# Notebook: a 72-residue minibinder against a *Paenibacillus* PAS fold-4 domain-containing protein

The target is a PAS fold-4 domain-containing protein from *Paenibacillus*; the sequence below may be one domain of it. The binder is a 72-residue minibinder. Every structure, contact and outcome in these notes is a model's prediction, and none comes from an experiment.

Target sequence: MTEIISAHQATQNLSRGFAIIDPEGVVQAVNPVLIQQTVDLGLSPVWSSIGFNMLERLKEGPYPKFSPPHTFRQLFRHFRSVLRGCAPFFAMEFTIDTPSRRSLVLELSPFIHPFSSQVEGLLLTLTDITFYKALENSLRTALGEVRTLRGLLPICAVCKKIKDEANHWTLIEEYLIRHTHAEFTHDICPDCIRTLYPEYSSILDAPDKTSDTD

Starting binder sequence: SKMTNEEKYKELQRLTREAEKAKKEGDSKETYRLAIKAFAIQDYLSAAGYLTPQESADYVAILYPLWASRNQ

Backbone model:
Amino acid sequence: MTEIISAHQATQNLSRGFAIIDPEGVVQAVNPVLIQQTVDLGLSPVWSSIGFNMLERLKEGPYPKFSPPHTFRQLFRHFRSVLRGCAPFFAMEFTIDTPSRRSLVLELSPFIHPFSSQVEGLLLTLTDITFYKALENSLRTALGEVRTLRGLLPICAVCKKIKDEANHWTLIEEYLIRHTHAEFTHDICPDCIRTLYPEYSSILDAPDKTSDTD
Amino acid sequence: SKMTNEEKYKELQRLTREAEKAKKEGDSKETYRLAIKAFAIQDYLSAAGYLTPQESADYVAILYPLWASRNQ
């Protein structure tokens, strides 16, 4: 029991793949998570193999296809930049759809000599963030279902109807009821009373009556 | 310094044969070294569409045990 629980905990704590890469771009060490991730991504096992010169392979295409489409070219540029000491680190997200949709973060961190500031190697890490992306997408969908009025609303300059997303011209009250939690009552404002019913305009100037008449 | 895909394919065949020979001779370090070079070329040619999916799978099946010998 305890040994099984401890191995399970260690597997969950080691969900991040690692490779140690020397200044020439050669893989010097990998962990089992990275080896499995290479398989899961549909990549040749060579990408997680000790002795593989990753920098040389990255120099020229063609590359395995990932999303977004320039993933490997961007990786080469920053791999070289971090190795030369021109950047302090690099991180990128990418997605692969086969055999199942996965979202990952790749990170490059230098090992820097404390006195010369020369880069002595790289730590490459690969983290599966598929669960967090699914949560983020669910949150984005839920926020999109919250009804709010934002941005420019196309309104008719004459009749003041609003053009909805189905290209139908709709009364502003109907639009607001559908797109917000608003409810309406109707009254006539004092300016319109004075204009349309001038004989009643004196009521607007009369003192307010407080008596209840049933 | 650019090799054509045909030249790379010949190099893949050569490295694969040499890796298999090194394995039969019991030289695990040389087997692994050659297998890694062959694997890198196979990866390139597969991405280039020069190998059919079956040819790619065939070379992976040959090279994977040779690559794994380092862990023995």
């Amino acid at each position: 029991m305890t040994e099984i629980i401890s191995a399970h905990q260690a597997t969950q704590n080691l969900s991040r793949g690692f490779a140690i890469i020397d200044p020439e771009g050669v893989v010097q060490a990998v962990n089992p998570v990275l080896i499995q991730q290479t398989v899961d991504l549909g990549l040749s096992p060579v990408w997680s193999s000790i002795g593989f010169n990753m920098l040389e392979r990255l120099k020229e295409g063609p590359y395995p296809k990932f999303s977004p489409p320039h993933t490997f070219r961007q990786l080469f540029r920053h791999f070289r930049s971090v190795l030369r000491g021109c950047a302090p680190f690099f991180a990128m997200e990418f997605t692969i759809d086969t055999p199942s949709r996965r979202s990952l973060v790749l990170e490059l961190s230098p090992f820097i000599h404390p006195f010369s500031s020369q880069v002595e190697g790289l730590l490459l890490t690969l983290t599966d963030i598929t669960f967090y992306k699914a949560l983020e997408n669910s949150l984005r969908t839920a926020l999109g279902e919250v009804r709010t009025l934002r941005g420019l609303l196309p309104i008719c300059a004459v009749c003041k109807k609003i053009k909805d997303e189905a290209n139908h011209w709709t009364l502003i009250e109907e639009y607001l009821i559908r797109h917000t939690h608003a409810e309406f009552t109707h009254d006539i404002c004092p300016d319109c009373i004075r204009t349309l019913y001038p004989e009643y305009s004196s009521i607007l100037d009369a003192p307010d009556k407080t008596s209840d008449t049933d | 310094s650019k090799m054509t895909n045909e030249e790379k394919y010949k190099e893949l065949q050569r490295l694969t044969r040499e890796a298999e020979k090194a394995k039969k001779e019991g030289d695990s370090k040389e087997t692994y070294r050659l297998a890694i070079k062959a694997f890198a070329i196979q990866d390139y040619l597969s991405a280039a569409g020069y190998l059919t999916p079956q040819e790619s799978a065939d070379y992976v099946a040959i090279l994977y045990p040779l690559w794994a010998s380092r862990n023995q």

## The site and the starting interface

The modelled site on the target mixes helix and loop. Pro45, Val46, Trp47 and Arg57 sit in helices, while Ser44, Ser49, Ile50, Phe52, Pro62 and Tyr63 sit in loops. Most of it is greasy, with one positive charge at Arg57.

The binder meets this surface mainly with its second helix. Binder Tyr32 hydrogen-bonds to the backbone of target Ile50 and rests on that residue. Ile36 covers Val46 and Phe52, Phe39 covers Pro45 and Val46, and Ala40 sits on Phe52. Asp43 contacts Ser44 and Trp47, hydrogen-bonds to Trp47 and forms a salt bridge with Arg57. Tyr44 lies against Arg57 and Pro62, Ala47 against Pro62 and Tyr63, and Ala48 against Pro62. From the third helix, Tyr64 reaches Pro45 and Trp67 hydrogen-bonds to Ser49.

Each mutant below is compared with the parent sequence, meaning the best design at that point.

## Mutant 1: D43S

This swap replaces the acidic residue in the middle of binder helix 2. In the parent sequence, Asp43 pairs with target Arg57, hydrogen-bonds to Trp47 and touches Ser44.

D43S is likely, relative to the parent sequence, strongly detrimental to binding the target. The parent stays as it was.

The model finds no reliable placement for Ser43 at the interface. Serine is smaller and carries no charge, so the probable cause is the loss of the ionic partner for Arg57.

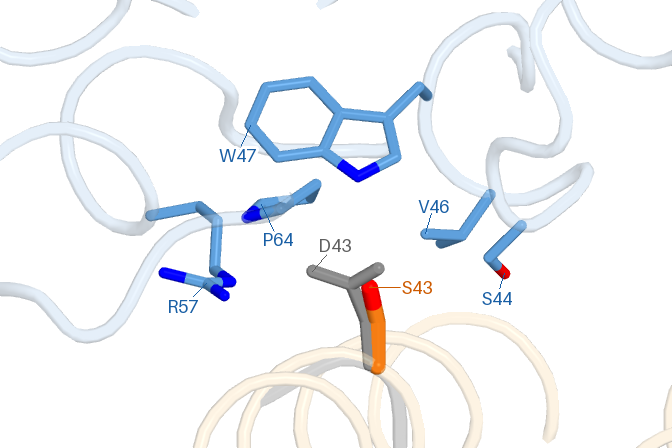
Close-up of D43S laid onto the earlier design's pose, with the old side chain in gray, the new one in orange and target residues Ser44, Val46, Trp47, Arg57 and Pro64 in blue. The close-ups each come from a single predicted structure, whose polar contacts are dashed; some don't hold up in repeat predictions, and the text doesn't count them.

## Mutant 2: Y64T

Position 64 is on binder helix 3, where the parent's Tyr64 rests against target Pro45. The swap trades a large aromatic side chain for a small polar one.

Predicted binding change for Y64T: increase. The mutant becomes the new parent sequence.

Thr64 has no lasting contact with the target, so the gain comes despite a lost contact. The contacts don't explain it; they suggest only that the tyrosine's touch on Pro45 was not essential.

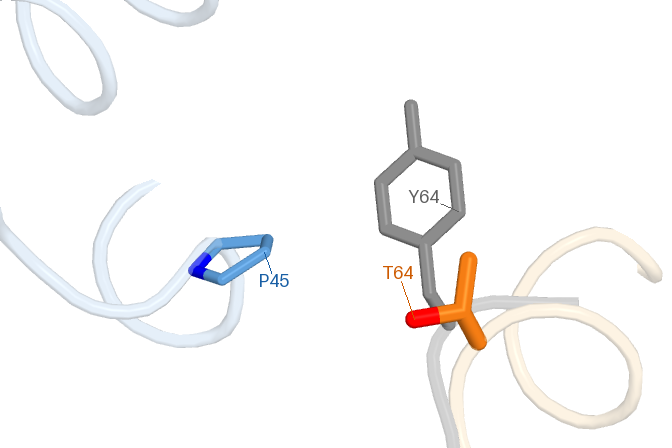
Close-up of Y64T, with target residue Pro45 drawn.

## Mutant 3: A40I

Ala40 lies on the binding face of helix 2, against target Phe52. The swap puts a larger, branched greasy side chain in its place.

It is A40I that is being evaluated, and the resulting binder is predicted to be looser than the parent sequence. The swap is dropped.

Ile40 still covers Phe52, but binder Tyr44 loses its contact with target Arg57. The added bulk may disturb the neighbouring fit without bringing a new partner.

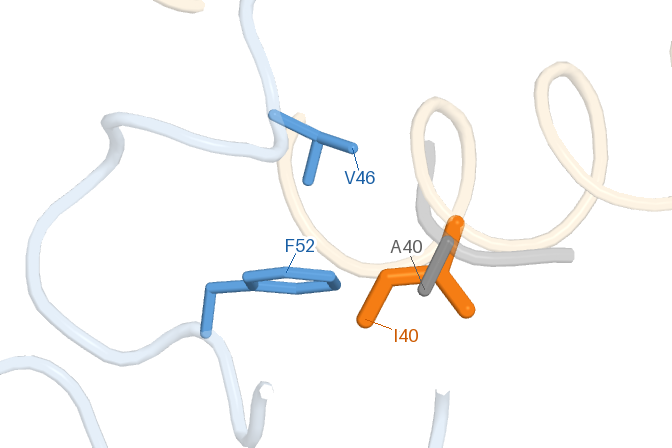
Close-up of A40I, with target residues Val46 and Phe52 drawn.

## Mutant 4: I36F

Ile36 is one turn before Ala40 on helix 2, and in the current parent it sits on target Phe52. The swap introduces an aromatic ring.

In this model, I36F appears to leave the binder worse at binding the target. The parent sequence is kept.

Phe36 itself touches more of the target: Val46, Ser49, Gly51 and Phe52. Asp43 also gains Val46. Elsewhere, though, Phe39 loses Val46, Ala40 loses Phe52 and Tyr44 loses Arg57. The larger side chain probably wins its contacts at its neighbours' expense.

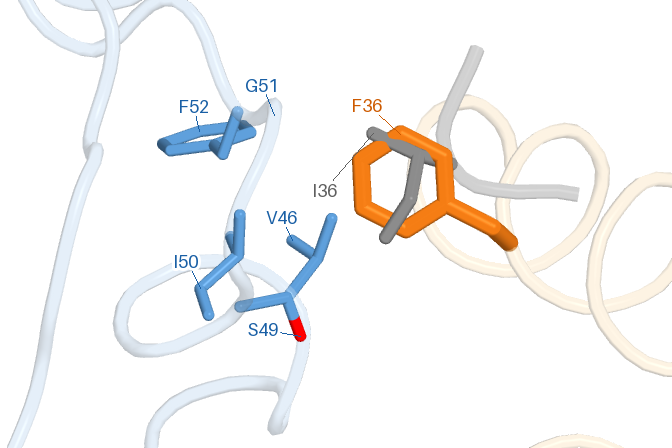
Close-up of I36F, with target residues Val46, Ser49, Ile50, Gly51 and Phe52 drawn.

## Mutant 5: F39H

Phe39 sits mid-helix on the binder and covers target Pro45 and Val46. Histidine keeps a ring but is more polar.

Model output for F39H: impaired predicted binding to the target. The swap is not carried forward.

His39 has no dependable position in the model, and the contacts with Pro45 and Val46 go with it. A polar ring is likely a poor match for two greasy target residues.

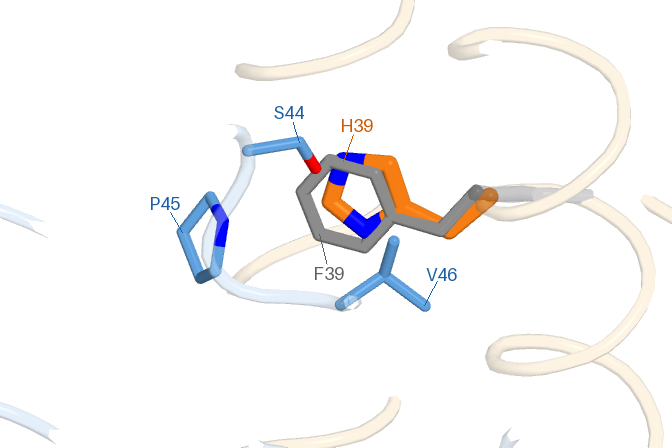
Close-up of F39H, with target residues Ser44, Pro45 and Val46 drawn.

## Mutant 6: A47F

Ala47 lies toward the end of binder helix 2, close against target Pro62, Tyr63 and Pro64. The swap places a full aromatic ring there.

A47F is likely, relative to the parent sequence, detrimental to binding the target. The parent is unchanged.

The model cannot place Phe47 with confidence. The chemistry is compatible with prolines and a tyrosine, so size is the likelier problem: there may be little room beyond a methyl group.

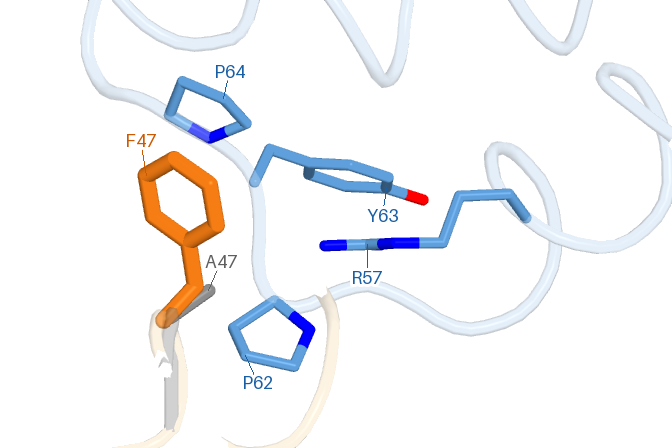
Close-up of A47F, with target residues Arg57, Pro62, Tyr63 and Pro64 drawn.

## Mutant 7: D43S, in the Y64T parent

The first swap is now made in the parent that carries Thr64. Asp43 holds the same contacts as before: Ser44, Trp47 with its hydrogen bond, and the salt bridge to target Arg57.

Predicted binding change for D43S: a large decrease. Asp43 stays.

Ser43 again lacks a trustworthy position. The change at position 64 does not appear to make up for the missing negative charge.

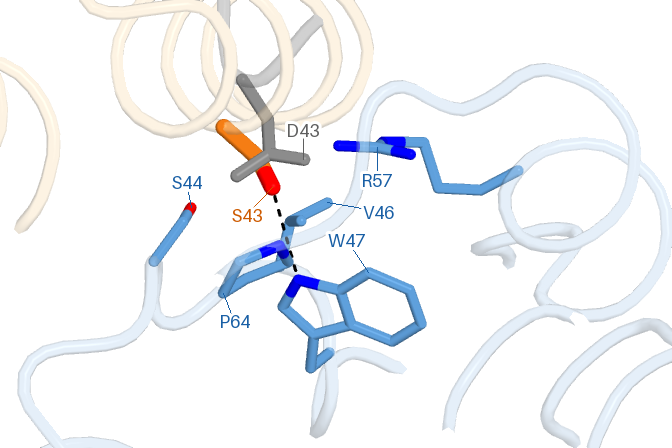
Close-up of D43S in the Y64T parent, with target residues Ser44, Val46, Trp47, Arg57 and Pro64 drawn.

## Mutant 8: A47W

This swap puts the largest natural side chain at position 47, where the parent's alanine touches target Pro62, Tyr63 and Pro64.

It is A47W that is being evaluated, and the resulting binder is predicted to be looser than the parent sequence. Ala47 is retained.

Trp47 of the binder keeps all three contacts, but binder Asp43 loses its packing against the target's own Trp47. The bulk probably costs more nearby than it earns locally.

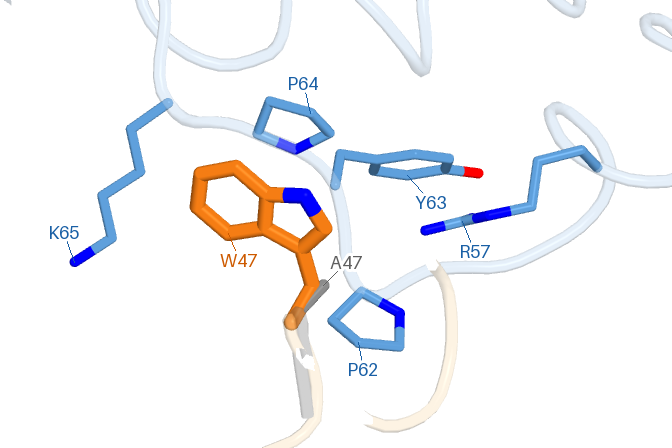
Close-up of A47W, with target residues Arg57, Pro62, Tyr63, Pro64 and Lys65 drawn.

## Mutant 9: A47R

Here the same alanine, resting on target Pro62, Tyr63 and Pro64, gives way to a long, positively charged side chain.

In this model, A47R appears to leave the binder worse at binding the target. The parent sequence stands.

Arg47 has no clear pose. It is both bulky and positively charged, and target Arg57 is nearby, so size and like-charge repulsion may both contribute.

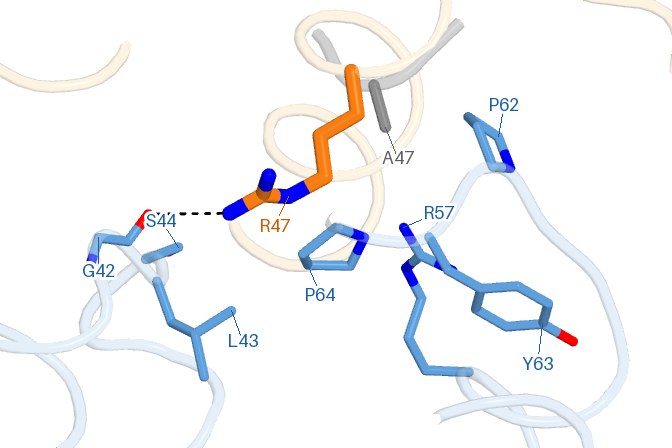
Close-up of A47R, with target residues Gly42, Leu43, Ser44, Arg57, Pro62, Tyr63 and Pro64 drawn.

## Mutant 10: F39L

Back at position 39, the parent's phenylalanine covers target Pro45 and Val46. Leucine is smaller and not aromatic, but still greasy.

Model output for F39L: improved predicted binding to the target. The new parent sequence carries Y64T + F39L.

Leu39 keeps both Pro45 and Val46. Elsewhere Ala40 loses Phe52, Tyr44 loses Arg57 and Ala48 loses Pro62, so the contacts don't account for the gain. They show only that an aromatic ring isn't needed to cover this patch.

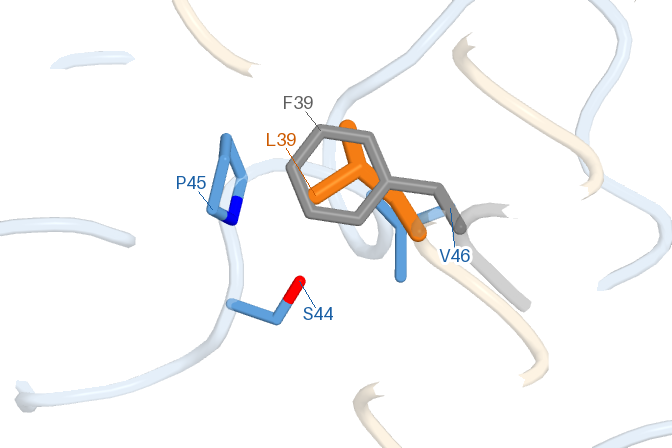
Close-up of F39L, with target residues Ser44, Pro45 and Val46 drawn.

## Mutant 11: Y32E

Tyr32, near the start of binder helix 2, hydrogen-bonds to the backbone of target Ile50 and rests on that residue. The swap brings in a flexible acid.

Y32E is likely, relative to the parent sequence, detrimental to binding the target. Tyr32 is kept.

Glu32 only grazes Ile50, and the hydrogen bond is gone. Tyr44 regains Arg57, while Leu39 loses Pro45. A charged side chain without a ring is probably a weak cover for isoleucine.

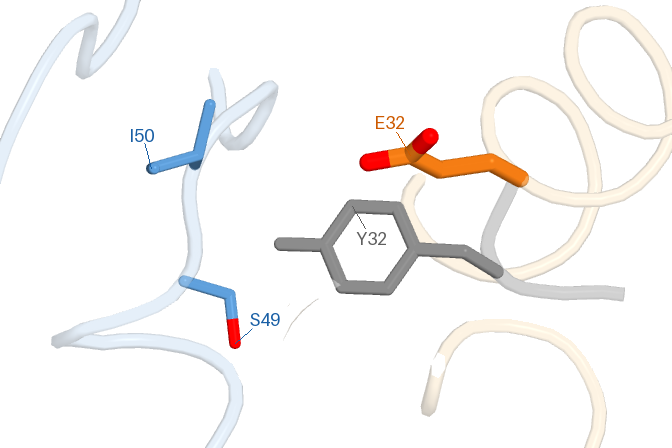
Close-up of Y32E, with target residues Ser49 and Ile50 drawn.

## Mutant 12: D43N

Asparagine is close to aspartate in size but neutral. The parent's Asp43 still contacts Ser44 and Trp47, hydrogen-bonds to Trp47 and pairs with target Arg57.

Predicted binding change for D43N: a large decrease. The swap is dropped.

Asn43 finds no settled pose. Because size barely changes, this mutant points most directly to the negative charge as what matters opposite Arg57.

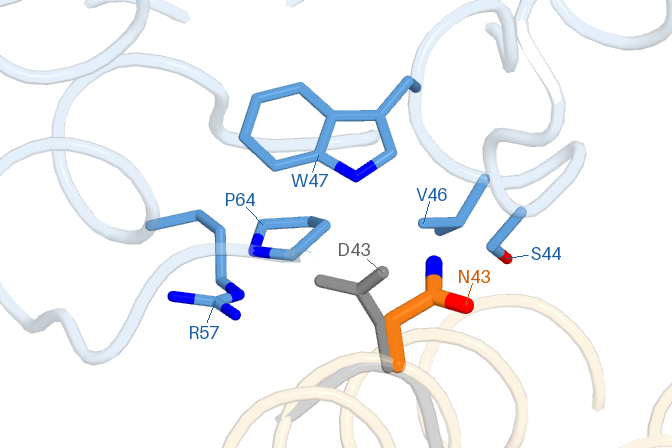
Close-up of D43N laid onto the earlier design's pose, with target residues Ser44, Val46, Trp47, Arg57 and Pro64 drawn.

## Mutant 13: A47D

This swap puts a negative charge at position 47, within reach of target Arg57. The parent's Ala47 touches Pro62, Tyr63 and Pro64.

It is A47D that is being evaluated, and the resulting binder is predicted to be looser than the parent sequence, which remains in place.

Asp47 does form a salt bridge with Arg57 and keeps Pro64. Ala40, Tyr44 and Ala48 regain Phe52, Arg57 and Pro62 respectively. Against that, Asp43 loses its packing on Trp47, and Leu39 and Trp67 lose Pro45. A second acid may compete with Asp43 for the same arginine.

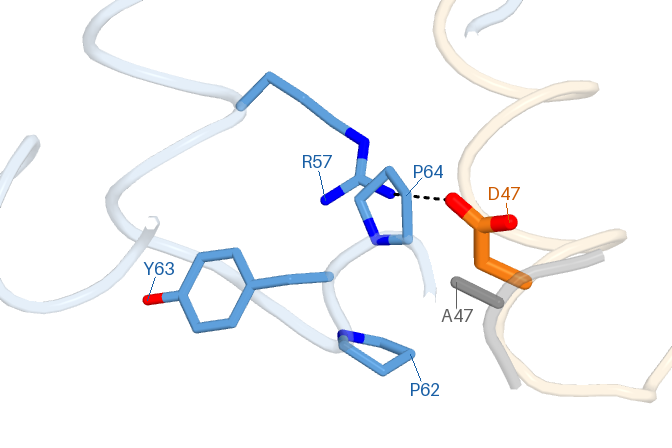
Close-up of A47D, with target residues Arg57, Pro62, Tyr63 and Pro64 drawn.

## Mutant 14: L39K

Leu39 of the current parent covers target Pro45 and Val46. Lysine is longer and ends in a positive charge.

In this model, L39K appears to leave the binder much worse at binding the target. Leu39 stays.

Lys39 has no confident place at the interface. A charge facing proline and valine likely gains nothing to offset the cost of burying it.

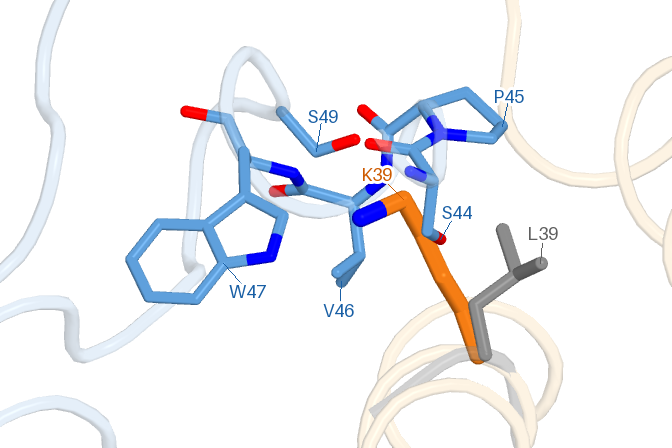
Close-up of L39K laid onto the earlier design's pose, with target residues Ser44, Pro45, Val46, Trp47 and Ser49 drawn.

## Mutant 15: D43S, in the Y64T + F39L parent

The serine swap is now made with both Thr64 and Leu39 present. Asp43 still carries the salt bridge to target Arg57, the hydrogen bond to Trp47 and the contact with Ser44.

Model output for D43S: severely impaired predicted binding to the target. The parent is unchanged.

Ser43 is again poorly defined. The need for an acid here seems not to depend on the residues at 39 and 64.

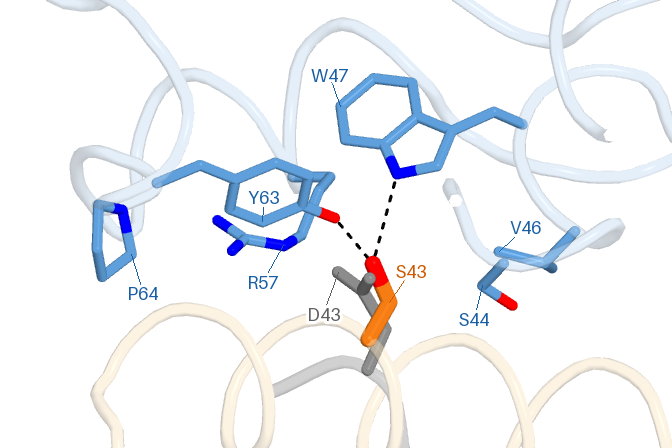
Close-up of D43S in the Y64T + F39L parent, with target residues Ser44, Val46, Trp47, Arg57, Tyr63 and Pro64 drawn.

## Mutant 16: Q72M

Gln72 is the binder's last residue, in a loop, with no stable contact to the target. Methionine is greasier.

Q72M is likely, relative to the parent sequence, neutral for binding the target. It is not carried forward.

Met72 makes only a glancing contact with Ile50, and Ile36 picks up Ser49. A faint touch from the chain's end probably adds little.

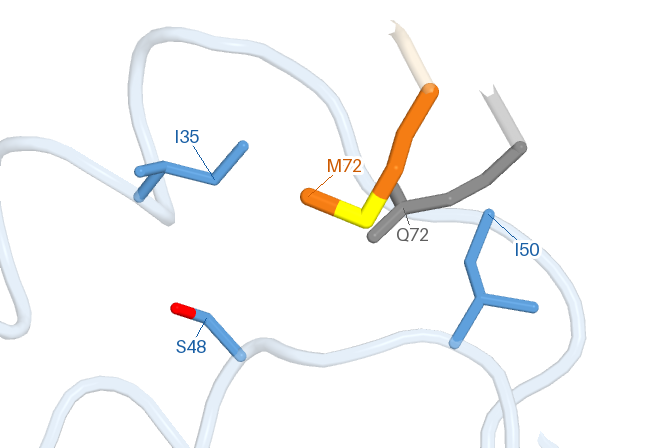
Close-up of Q72M, with target residues Ile35, Ser48 and Ile50 drawn.

## Mutant 17: D43Y

Tyrosine replaces the acid with a large, neutral aromatic side chain. The contacts at stake are Ser44, Trp47 and the Arg57 salt bridge on the target.

Predicted binding change for D43Y: a large decrease. Asp43 remains.

Tyr43 has no reliable pose. Like serine and asparagine, it lacks the negative charge, and here added bulk may also hurt.

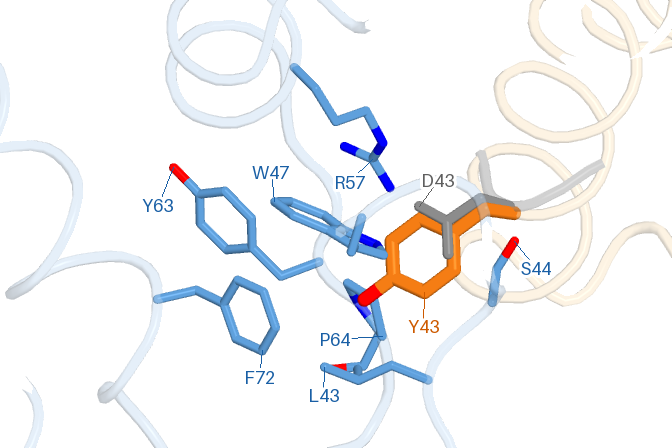
Close-up of D43Y laid onto the earlier design's pose, with target residues Leu43, Ser44, Trp47, Arg57, Tyr63, Pro64 and Phe72 drawn.

## Mutant 18: I36V

Ile36 in the current parent only skims target Val46, Ser49, Ile50, Gly51 and Phe52. Valine is the same kind of side chain, one carbon shorter.

It is I36V that is being evaluated, and the resulting binder is predicted to be much tighter than the parent sequence. The swap is carried forward.

Val36 settles firmly on Ser49 and Phe52. Ala40 regains Phe52, Tyr44 regains Arg57 and Ala48 regains Pro62, although Leu39 loses Pro45 and Trp67 loses its packing on Ser49. The smaller side chain probably lets the helix sit better.

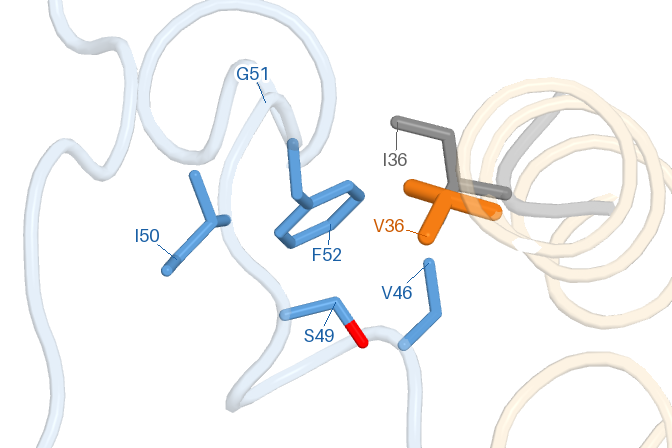
Close-up of I36V, with target residues Val46, Ser49, Ile50, Gly51 and Phe52 drawn.

## The final design

The overall best is the parent with Y64T + F39L + I36V, predicted to bind far better than the starting design.

Final binder sequence: SKMTNEEKYKELQRLTREAEKAKKEGDSKETYRLAVKALAIQDYLSAAGYLTPQESADYVAILTPLWASRNQ

Its modelled interface is confident. Asp43 keeps Arg57 and Trp47, Tyr32 keeps Ile50, and Tyr44 now spans Arg57, Glu60, Gly61 and Pro62. Trp67 touches Ile35 and Pro45 and hydrogen-bonds to Ser49. On helix 1, binder Lys8 forms a salt bridge with target Glu60.

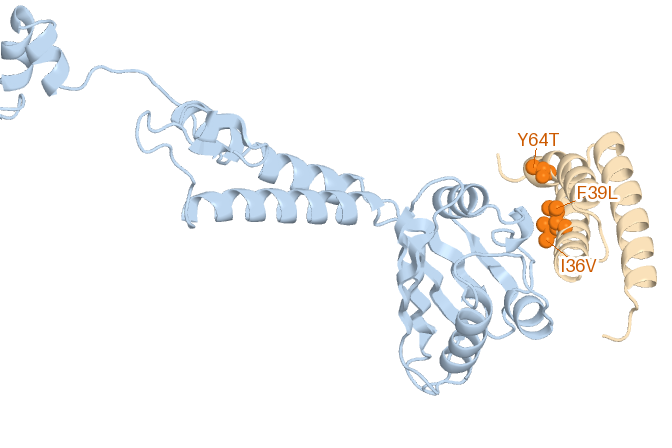
The whole final complex, with the target in pale blue, the binder in pale orange and the side chains that differ from the start as orange spheres.

## What this target wants from a binder

The predictions favor an acid at binder position 43 above all. Serine, asparagine and tyrosine all fare far worse there, which fits a need for negative charge opposite target Arg57. An acid at 47 is no improvement, even though it reaches the same arginine.

Position 39 favors a greasy side chain over Pro45 and Val46: leucine does better than phenylalanine, while histidine and lysine do worse. Position 36 favors compact, branched valine over isoleucine, and phenylalanine is worse than isoleucine.

Small residues suit the close-packed positions. Alanine at 47 beats phenylalanine, tryptophan, arginine and aspartate, and alanine at 40 beats isoleucine, the only alternative tried. Tyrosine at 32 is favored over glutamate for covering Ile50 and bonding to its backbone.

Position 64 does not need its tyrosine, though why threonine helps remains unclear, and the chain's end seems to matter little. The general caution is that more contact at one residue is not a better interface: phenylalanine at 36 and tryptophan at 47 both hold on to the target locally, yet the predictions count them as losses.